Interviewer: What chemical problem does this site pose?

Designer: It mixes chemistries. A serine-rich loop offers hydrogen bonds, lysines bring positive charge, and a nearby strand presents phenylalanine and methionine. A binder must cover the greasy part without stranding polar groups.

Interviewer: The target is a bacterial DUF4143 domain-containing protein: MDYASAEIDLILEFHGNEKWAIEIKHSSSPKISKGFYIASADIKPHQMFVVYSGSDQFSMGNDIKAISLMGLMHKIIEMDKD

The starting antibody Fv is: VH: EVQLQESGPSLVKPSQTLSLTCSVTGDSITKEDWSWIRKFPGNKLEYMGYIDDDGGTTYHPSLKSRISITRDTSKNQYYLQLNSVTTEDTATYYCASYDTDVWGAGTTVTVSS VL: DIVLTQSPATLSVTPGDSVSLSCRASQSVDQQLHWYQQKSHESPRLLIKYASIRDSGIPSRFSGSGSGTDFTLSINSVETEDFGMYFCQQSEDDPDTFGGGTKLEIK

Folding the sequences together gives this model.
Amino acid sequence: MDYASAEIDLILEFHGNEKWAIEIKHSSSPKISKGFYIASADIKPHQMFVVYSGSDQFSMGNDIKAISLMGLMHKIIEMDKD
Amino acid sequence: EVQLQESGPSLVKPSQTLSLTCSVTGDSITKEDWSWIRKFPGNKLEYMGYIDDDGGTTYHPSLKSRISITRDTSKNQYYLQLNSVTTEDTATYYCASYDTDVWGAGTTVTVSS
Amino acid sequence: DIVLTQSPATLSVTPGDSVSLSCRASQSVDQQLHWYQQKSHESPRLLIKYASIRDSGIPSRFSGSGSGTDFTLSINSVETEDFGMYFCQQSEDDPDTFGGGTKLEIK
């Protein structure tokens, strides 16, 4: 059974070829999977996020940010306005 | 709520294979990555390895020749096998989610003649 | 393997004291450094993730700082329930590794 372990769970594409790579975790304490790193090297996204069940937004190092689903939705809305 | 429970023998003889089971409740083991970690006498922790959501494994290099982590998705369990044990493998063994947010209670295994 | 060196090995303090625990990595782990508490007869408990982020439900007297190779866990005004072992762990490079621990004990 394999749904995104070697691939990125979600890729969002915006105008200007801006790409966001999203990893989805069920935990309140997210970690970066090896598969996400491997897939990101190929995709070369402008932003990398881990969407998790907690409410805080914070840096996980290596230019990856943890964010709630609601927080991500707000960033998507802000991107559309810009 | 996710819960983990280790089970297996508390005593194993040198040169034998140590086999442990982690029973996972509250979520499917195919949705997460799962680890084995051990704590030696003297409070030293060692990350032994993990099995990812597609069944791939990563092992500590010092254990790679004798460790195996497997799973049975129908039983929602994952397993540790450690071959050719010595007294230096005496430790408390923990199963844990890969992100180490959830830990089992641990099971102490003594390797002794 | 990335070696994490924790110091001191033991801290003896009185409740109410403030303390700092050190963890140094043999090579950069960026912010991929996490802190655990383990009390007697309990499983480890995650305190701080990614160097400085408290896990859910962790009291504000615990804080973490650092990046790269030098990291600090601070406990402001130690309480009696804080005595036990503290470990750092890195997740930057496989295999994940742990420090040797610092024992926080009552003086």

How should I read the results?

Designer: Every structure and outcome here is computed, and none is measured. H: and L: mark the binder's heavy and light chains, each numbered sequentially, and unprefixed residues belong to the target. Each variant is made from, and compared with, the best design so far, called the reference.

Interviewer: What does H:D99L/L:E92Q do in the two CDR3 loops?

Designer: The modelled interface improves, and this becomes the reference. H:D99 hydrogen-bonds to S27, whereas the leucine uses its backbone to bond to S29. L:Q92 keeps the glutamate's bond to N62. The pose shifts, bringing H:E32 to S28. Shedding charge near neutral partners may help, but neither mutation is tested alone.

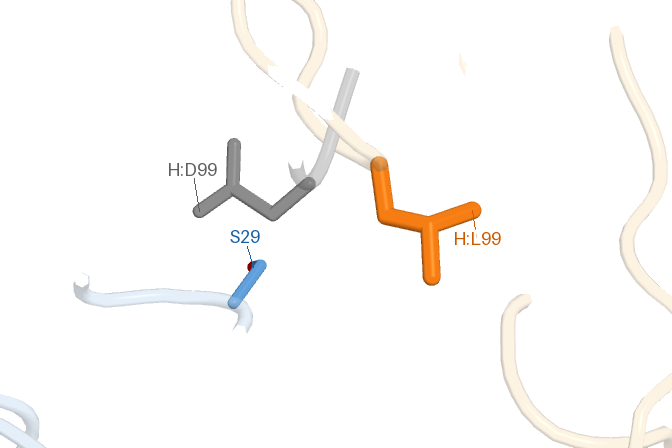
H:D99L near S29, with the old binder laid onto the new pose; in close-ups the old side chain is gray, the new one orange and the target blue. In every panel, a dashed line is a polar contact in that particular model; the text follows the consensus of the predictions, so the two can differ.

Interviewer: And H:D54K/H:Y98V?

Designer: It is predicted to be neutral, so the reference stays. H:K54 forms a salt bridge with D9, where the aspartate only grazed H26, and valine rests against K31 as tyrosine did. The pose shifts and H:E32 loses its bonds to S28, perhaps offsetting the new bridge.

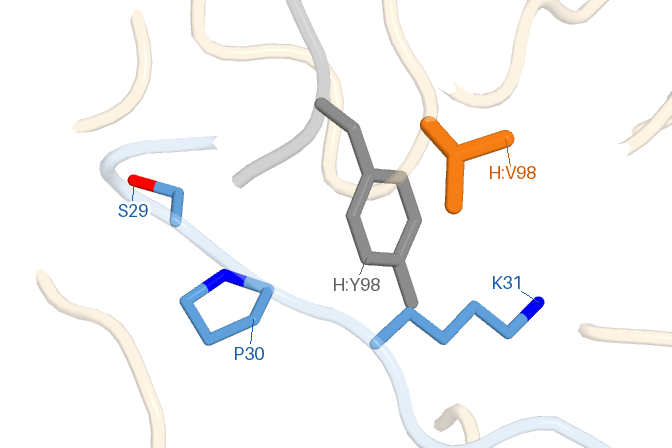
H:Y98V beside S29, P30 and K31.

Interviewer: What about H:D53Q/H:D54S, in CDR-H2?

Designer: Predicted binding is about the same. H:D53 gives up a salt bridge with K25 and hydrogen bonds to H26, while glutamine only brushes K25 and serine skims A4 and S5. The binder adopts a different pose, so those bonds seem replaceable.

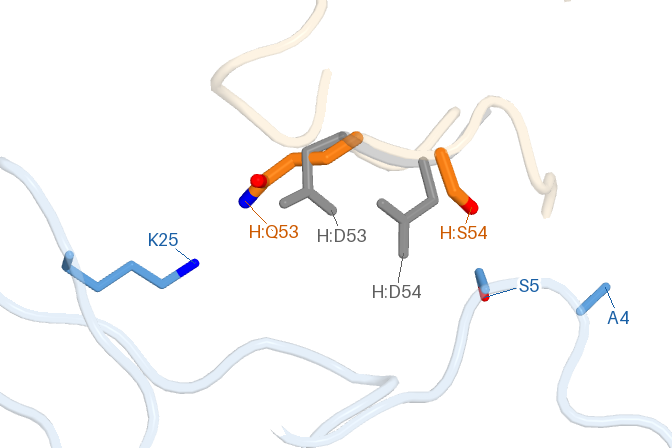
H:D53Q/H:D54S near A4, S5 and K25, with the old binder laid onto the new pose.

Interviewer: How does H:D53G/H:D54E/L:Y50W fare?

Designer: It is less likely to bind, by the model. Neither new heavy-chain residue holds a steady contact. In CDR-L2, tryptophan keeps the tyrosine's contacts with F58 and M60 and adds P30. Either the larger ring or the CDR-H2 mutations could be responsible.

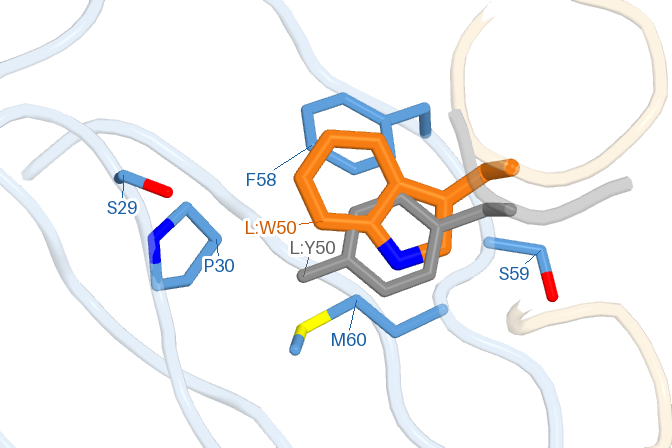
L:Y50W with S29, P30, F58, S59 and M60.

Interviewer: And L:Y50L/L:I53V, both in CDR-L2?

Designer: The modelled interface deteriorates sharply. In the reference, L:Y50 lies against F58 and M60, and L:I53 against F58. With both shortened, the model cannot place the binder reliably. Hydrophobicity alone appears insufficient, and this patch may need reach and a flat ring.

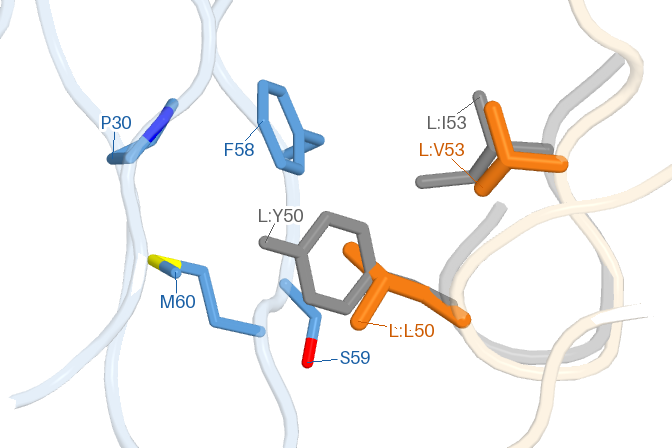
L:Y50L/L:I53V with P30, F58, S59 and M60.

Interviewer: What comes of H:K31S/L:S91L?

Designer: A poorer predicted binder. In CDR-H1, serine grazes H26 and S27 much as lysine did, while L:L91 loses the serine's faint touch on K31. Elsewhere, the bonds from H:L99 to S29 and L:Q31 to G61 disappear, suggesting an indirect cost.

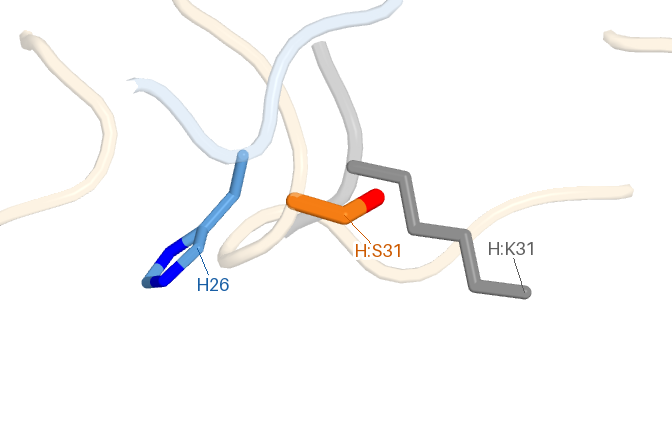
H:K31S beside H26.

Interviewer: And H:E32Y/H:D33V, in CDR-H1?

Designer: That pair is predicted to be deleterious. H:E32 hydrogen-bonds to S28 and H:D33 pairs with K25, but neither replacement makes steady contact. The H:D53 bridge to K25 goes too. This polar, positive edge probably suits carboxylates better.

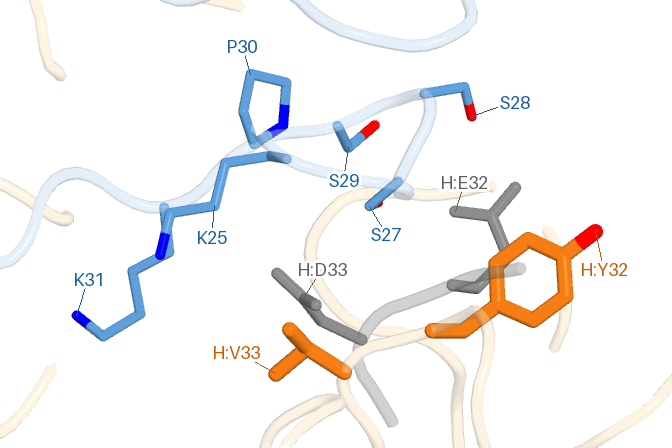
H:E32Y/H:D33V near K25 and the S27 to K31 loop.

Interviewer: What happens with L:I53Y/L:Q92Y?

Designer: The model finds it about as likely to bind as the reference. L:Y53 keeps the isoleucine's contact with F58 and adds a hydrogen bond to D56. L:Y92 gives up the bond to N62 and only brushes Y37. Gain and loss may cancel.

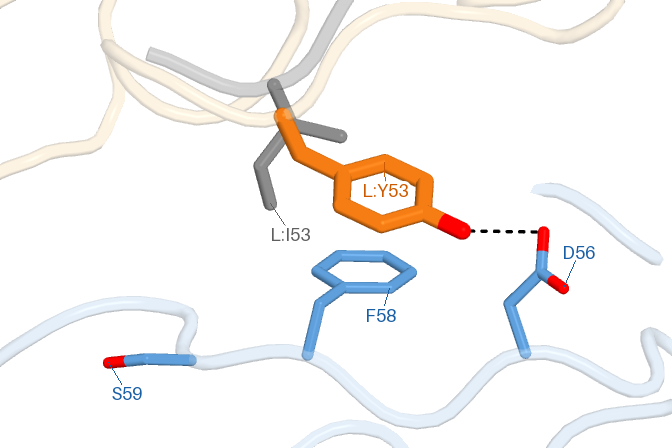
L:I53Y with D56, F58 and S59.

Interviewer: And L:Q92H/L:D94W, in CDR-L3?

Designer: The modelled interface deteriorates. The L:Q92 bond to N62 and the L:D94 salt bridge with K31 vanish, and neither ring finds a steady partner. L:D93 also loses its bridge to K34, so weaker charge pairing is a plausible cause.

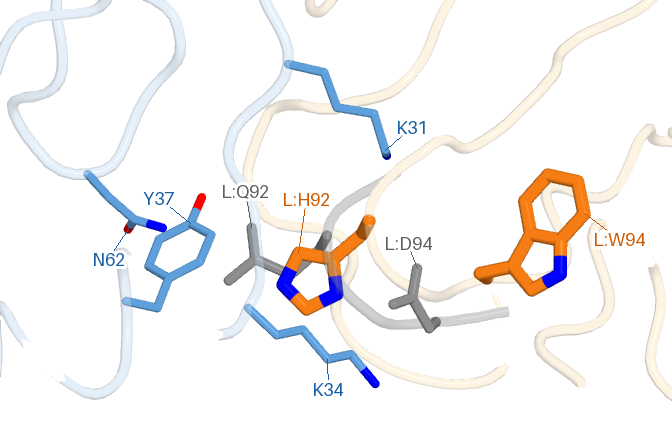
L:Q92H/L:D94W near K31, K34, Y37 and N62.

Interviewer: What if the combination is H:L99Q/L:D94W?

Designer: This too is a poorer predicted binder. Glutamine lies against S29 and P30 in place of the leucine's backbone bond to S29. Tryptophan again forfeits the bridge to K31. Its presence in both variants casts suspicion on L:D94W without isolating it.

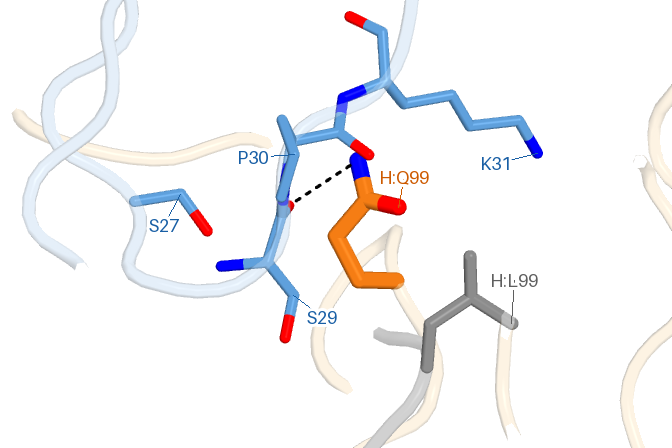
H:L99Q with S27, S29, P30 and K31.

Interviewer: How about H:D33H/H:Y98H/H:L99K?

Designer: It is far less likely to bind, by the model. The mutated residues had engaged K25, K31 and S29 respectively, and now no dependable pose emerges. Removing an acid and adding a lysine plausibly causes repulsion near the target's own lysines.

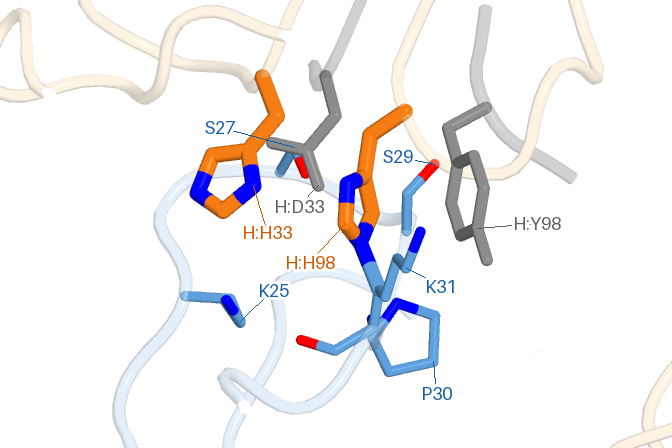
H:Y98H and H:D33H near K25, S27, S29, P30 and K31.

Interviewer: And H:Y98A/L:Q31L/L:D93T?

Designer: The set is predicted to be beneficial and becomes the reference. Alanine still touches K31, so the ring seems dispensable. In CDR-L1, leucine trades the glutamine's hydrogen bonds to S59 and G61 for close packing there. Threonine drops the L:D93 bridge to K34. The pose shifts, settling H:K31 against H26 and H:E32 against S27. A snugger fit may outweigh the lost bonds, though the credit cannot be divided.

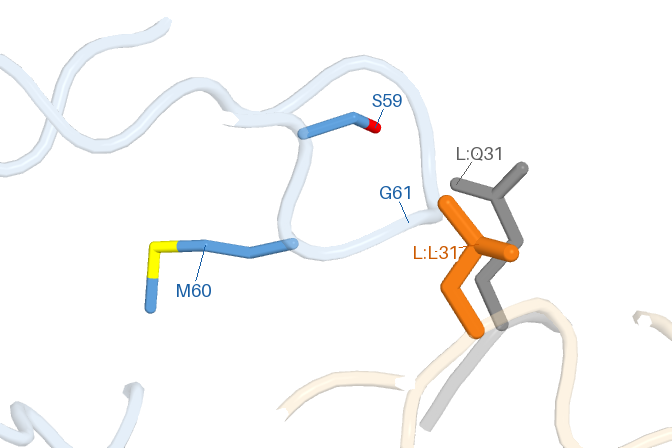
L:Q31L with S59, M60 and G61.

Interviewer: What does H:E32L/L:D96G do?

Designer: It makes binding less likely, by the model. Leucine stays against S27 but cannot make the glutamate's bond to its backbone. Glycine removes the CDR-L3 bridge to K31, and L:D94 switches from K34 to K31. That rearrangement suggests K31 favors an acidic partner.

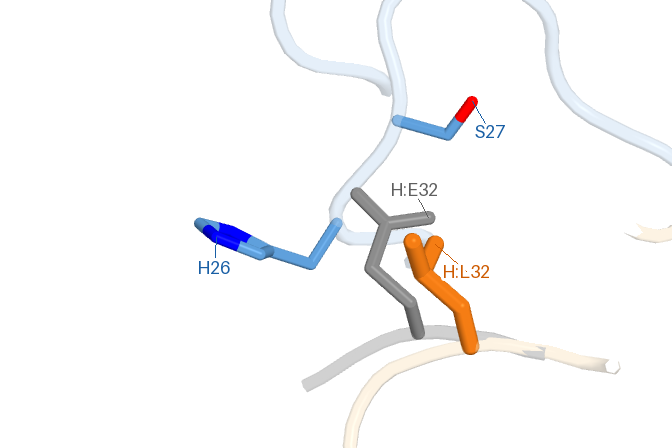
H:E32L beside H26 and S27.

Interviewer: And H:E32H/L:Y50S/L:Q92I?

Designer: The result is a much poorer predicted binder, with no trustworthy placement. The original side chains bonded to S27, P30 and N62 respectively, and L:Y50 also covered F58 and M60. Both variants without a ring at L:50 lose their pose, which points to that position, although each carries other mutations.

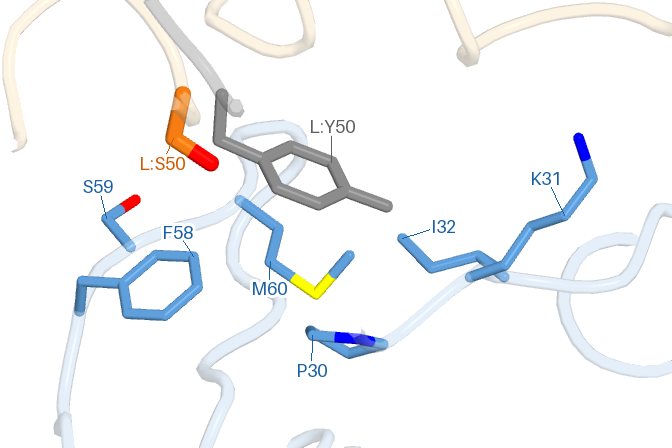
L:Y50S with P30, K31, I32, F58, S59 and M60.

Interviewer: What about H:L99V/H:D101N, in CDR-H3?

Designer: These modest mutations are predicted to be deleterious. Valine touches S29 and K31, where leucine touched S29 and P30. Asparagine remains against S29 without the aspartate's hydrogen bond, and L:K49 loses its packing there. The fit around this loop seems sensitive to shape or charge.

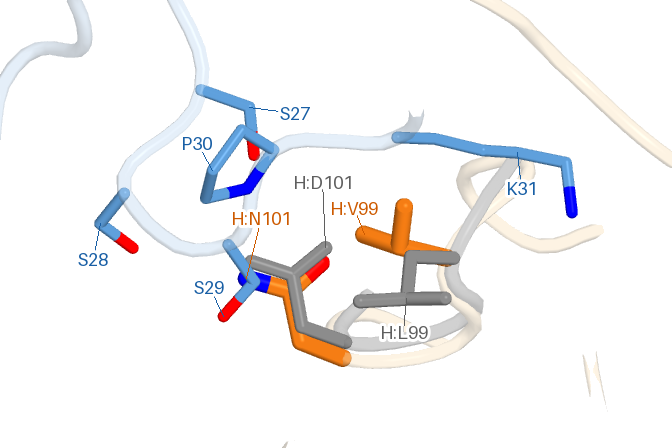
H:L99V/H:D101N along the S27 to K31 loop.

Interviewer: And H:Y50P/L:L31V?

Designer: The modelled interface holds level, and the reference stays. Proline loses the CDR-H2 tyrosine's contact with K31, but H:Y47 gains a hydrogen bond to that lysine. Valine meets M60 instead of S59 and G61. Both positions appear adaptable.

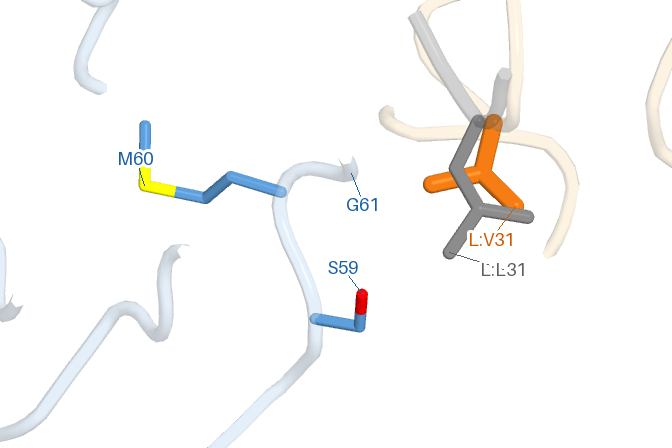
L:L31V with S59, M60 and G61.

Interviewer: How does H:A98Y/L:L31E/L:Q92Y turn out?

Designer: The modelled interface deteriorates greatly. H:Y98 touches K31 as alanine did, and L:Y92 keeps a bond to N62. Glutamate loses the leucine's packing and scarcely reaches S59. The pose shifts, and H:D33 lets go of K25, though H:D52 picks it up. An unpaired charge at L:31 may be costly, but the tyrosines could contribute.

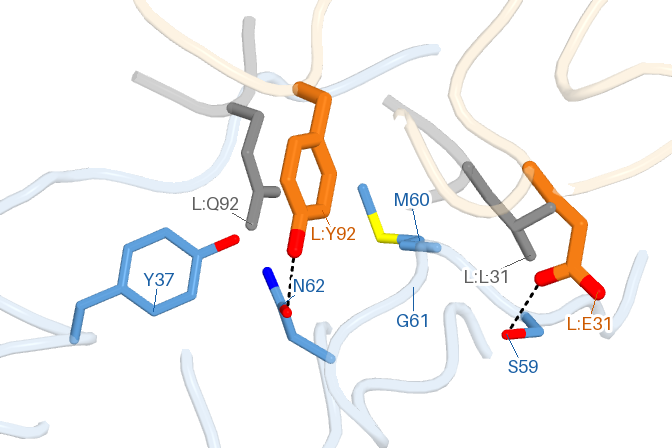
L:L31E/L:Q92Y with Y37, S59, M60, G61 and N62.

Interviewer: And H:K31L/H:T100G?

Designer: This is a better predicted binder and becomes the reference. Leucine lies against H26 as lysine did, and neither residue at H:100 makes steady contact. H:L99 loses its touch on P30 and H:D101 its bond to S29, so the contacts do not explain the gain. Less positive charge or a more flexible CDR-H3 might.

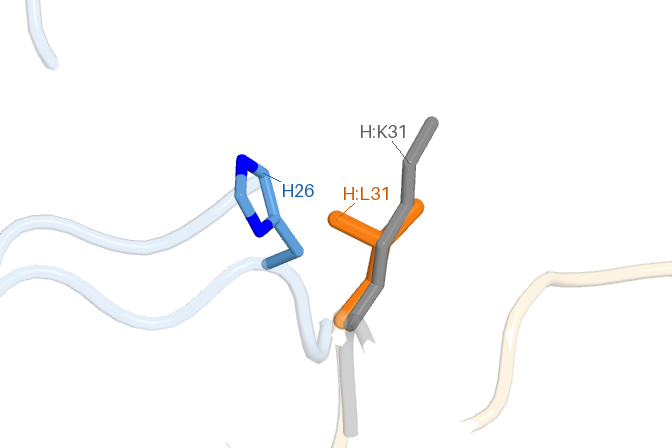
H:K31L beside H26.

Interviewer: Which design is best overall?

Designer: The one carrying H:K31L/H:Y98A/H:D99L/H:T100G/L:Q31L/L:E92Q/L:D93T. It is a far better predicted binder than the start, with a confidently modelled interface.

Its sequence is: VH: EVQLQESGPSLVKPSQTLSLTCSVTGDSITLEDWSWIRKFPGNKLEYMGYIDDDGGTTYHPSLKSRISITRDTSKNQYYLQLNSVTTEDTATYYCASALGDVWGAGTTVTVSS VL: DIVLTQSPATLSVTPGDSVSLSCRASQSVDLQLHWYQQKSHESPRLLIKYASIRDSGIPSRFSGSGSGTDFTLSINSVETEDFGMYFCQQSQTDPDTFGGGTKLEIK

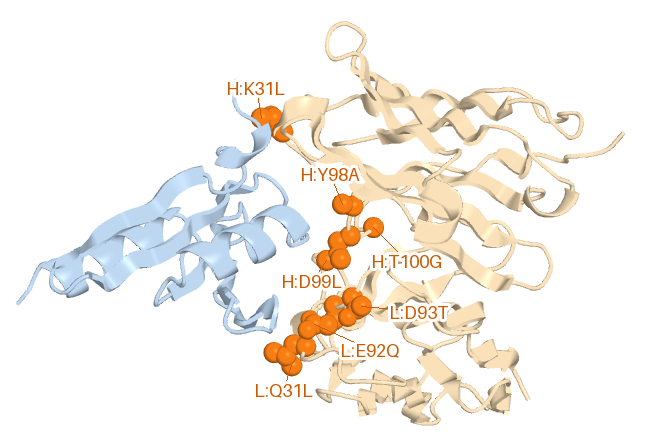
The final complex, with the target pale blue, the binder pale orange and side chains that differ from the start as orange spheres.

Interviewer: So what does this target want from a binder?

Designer: With the caveat that mutations always come in groups, the predictions favor a tyrosine at L:50, covering F58 and M60 and bonding to the P30 backbone, with L:I53 alongside. They favor acids facing the lysines, H:D33 at K25 and L:D96 at K31, and keeping H:E32, H:D101 and L:D94.

Nonpolar side chains suit the neighboring surfaces: leucine at H:31 against H26, leucine at H:99 against S29, leucine or valine at L:31 along S59 to G61, and as little as alanine at H:98. Polar residues complete the interface, with L:K49 and L:D55 bonding to S29, L:Q32 to the M60 backbone, and L:D30 and L:Q92 to N62.

The predictions argue against shrinking L:Y50, putting tryptophan at L:94 or glutamate at L:31, and adding positive charge to CDR-H3. Nor do they reward every salt bridge: a new one to D9 comes with no net gain, and the design improves while giving up one to K34.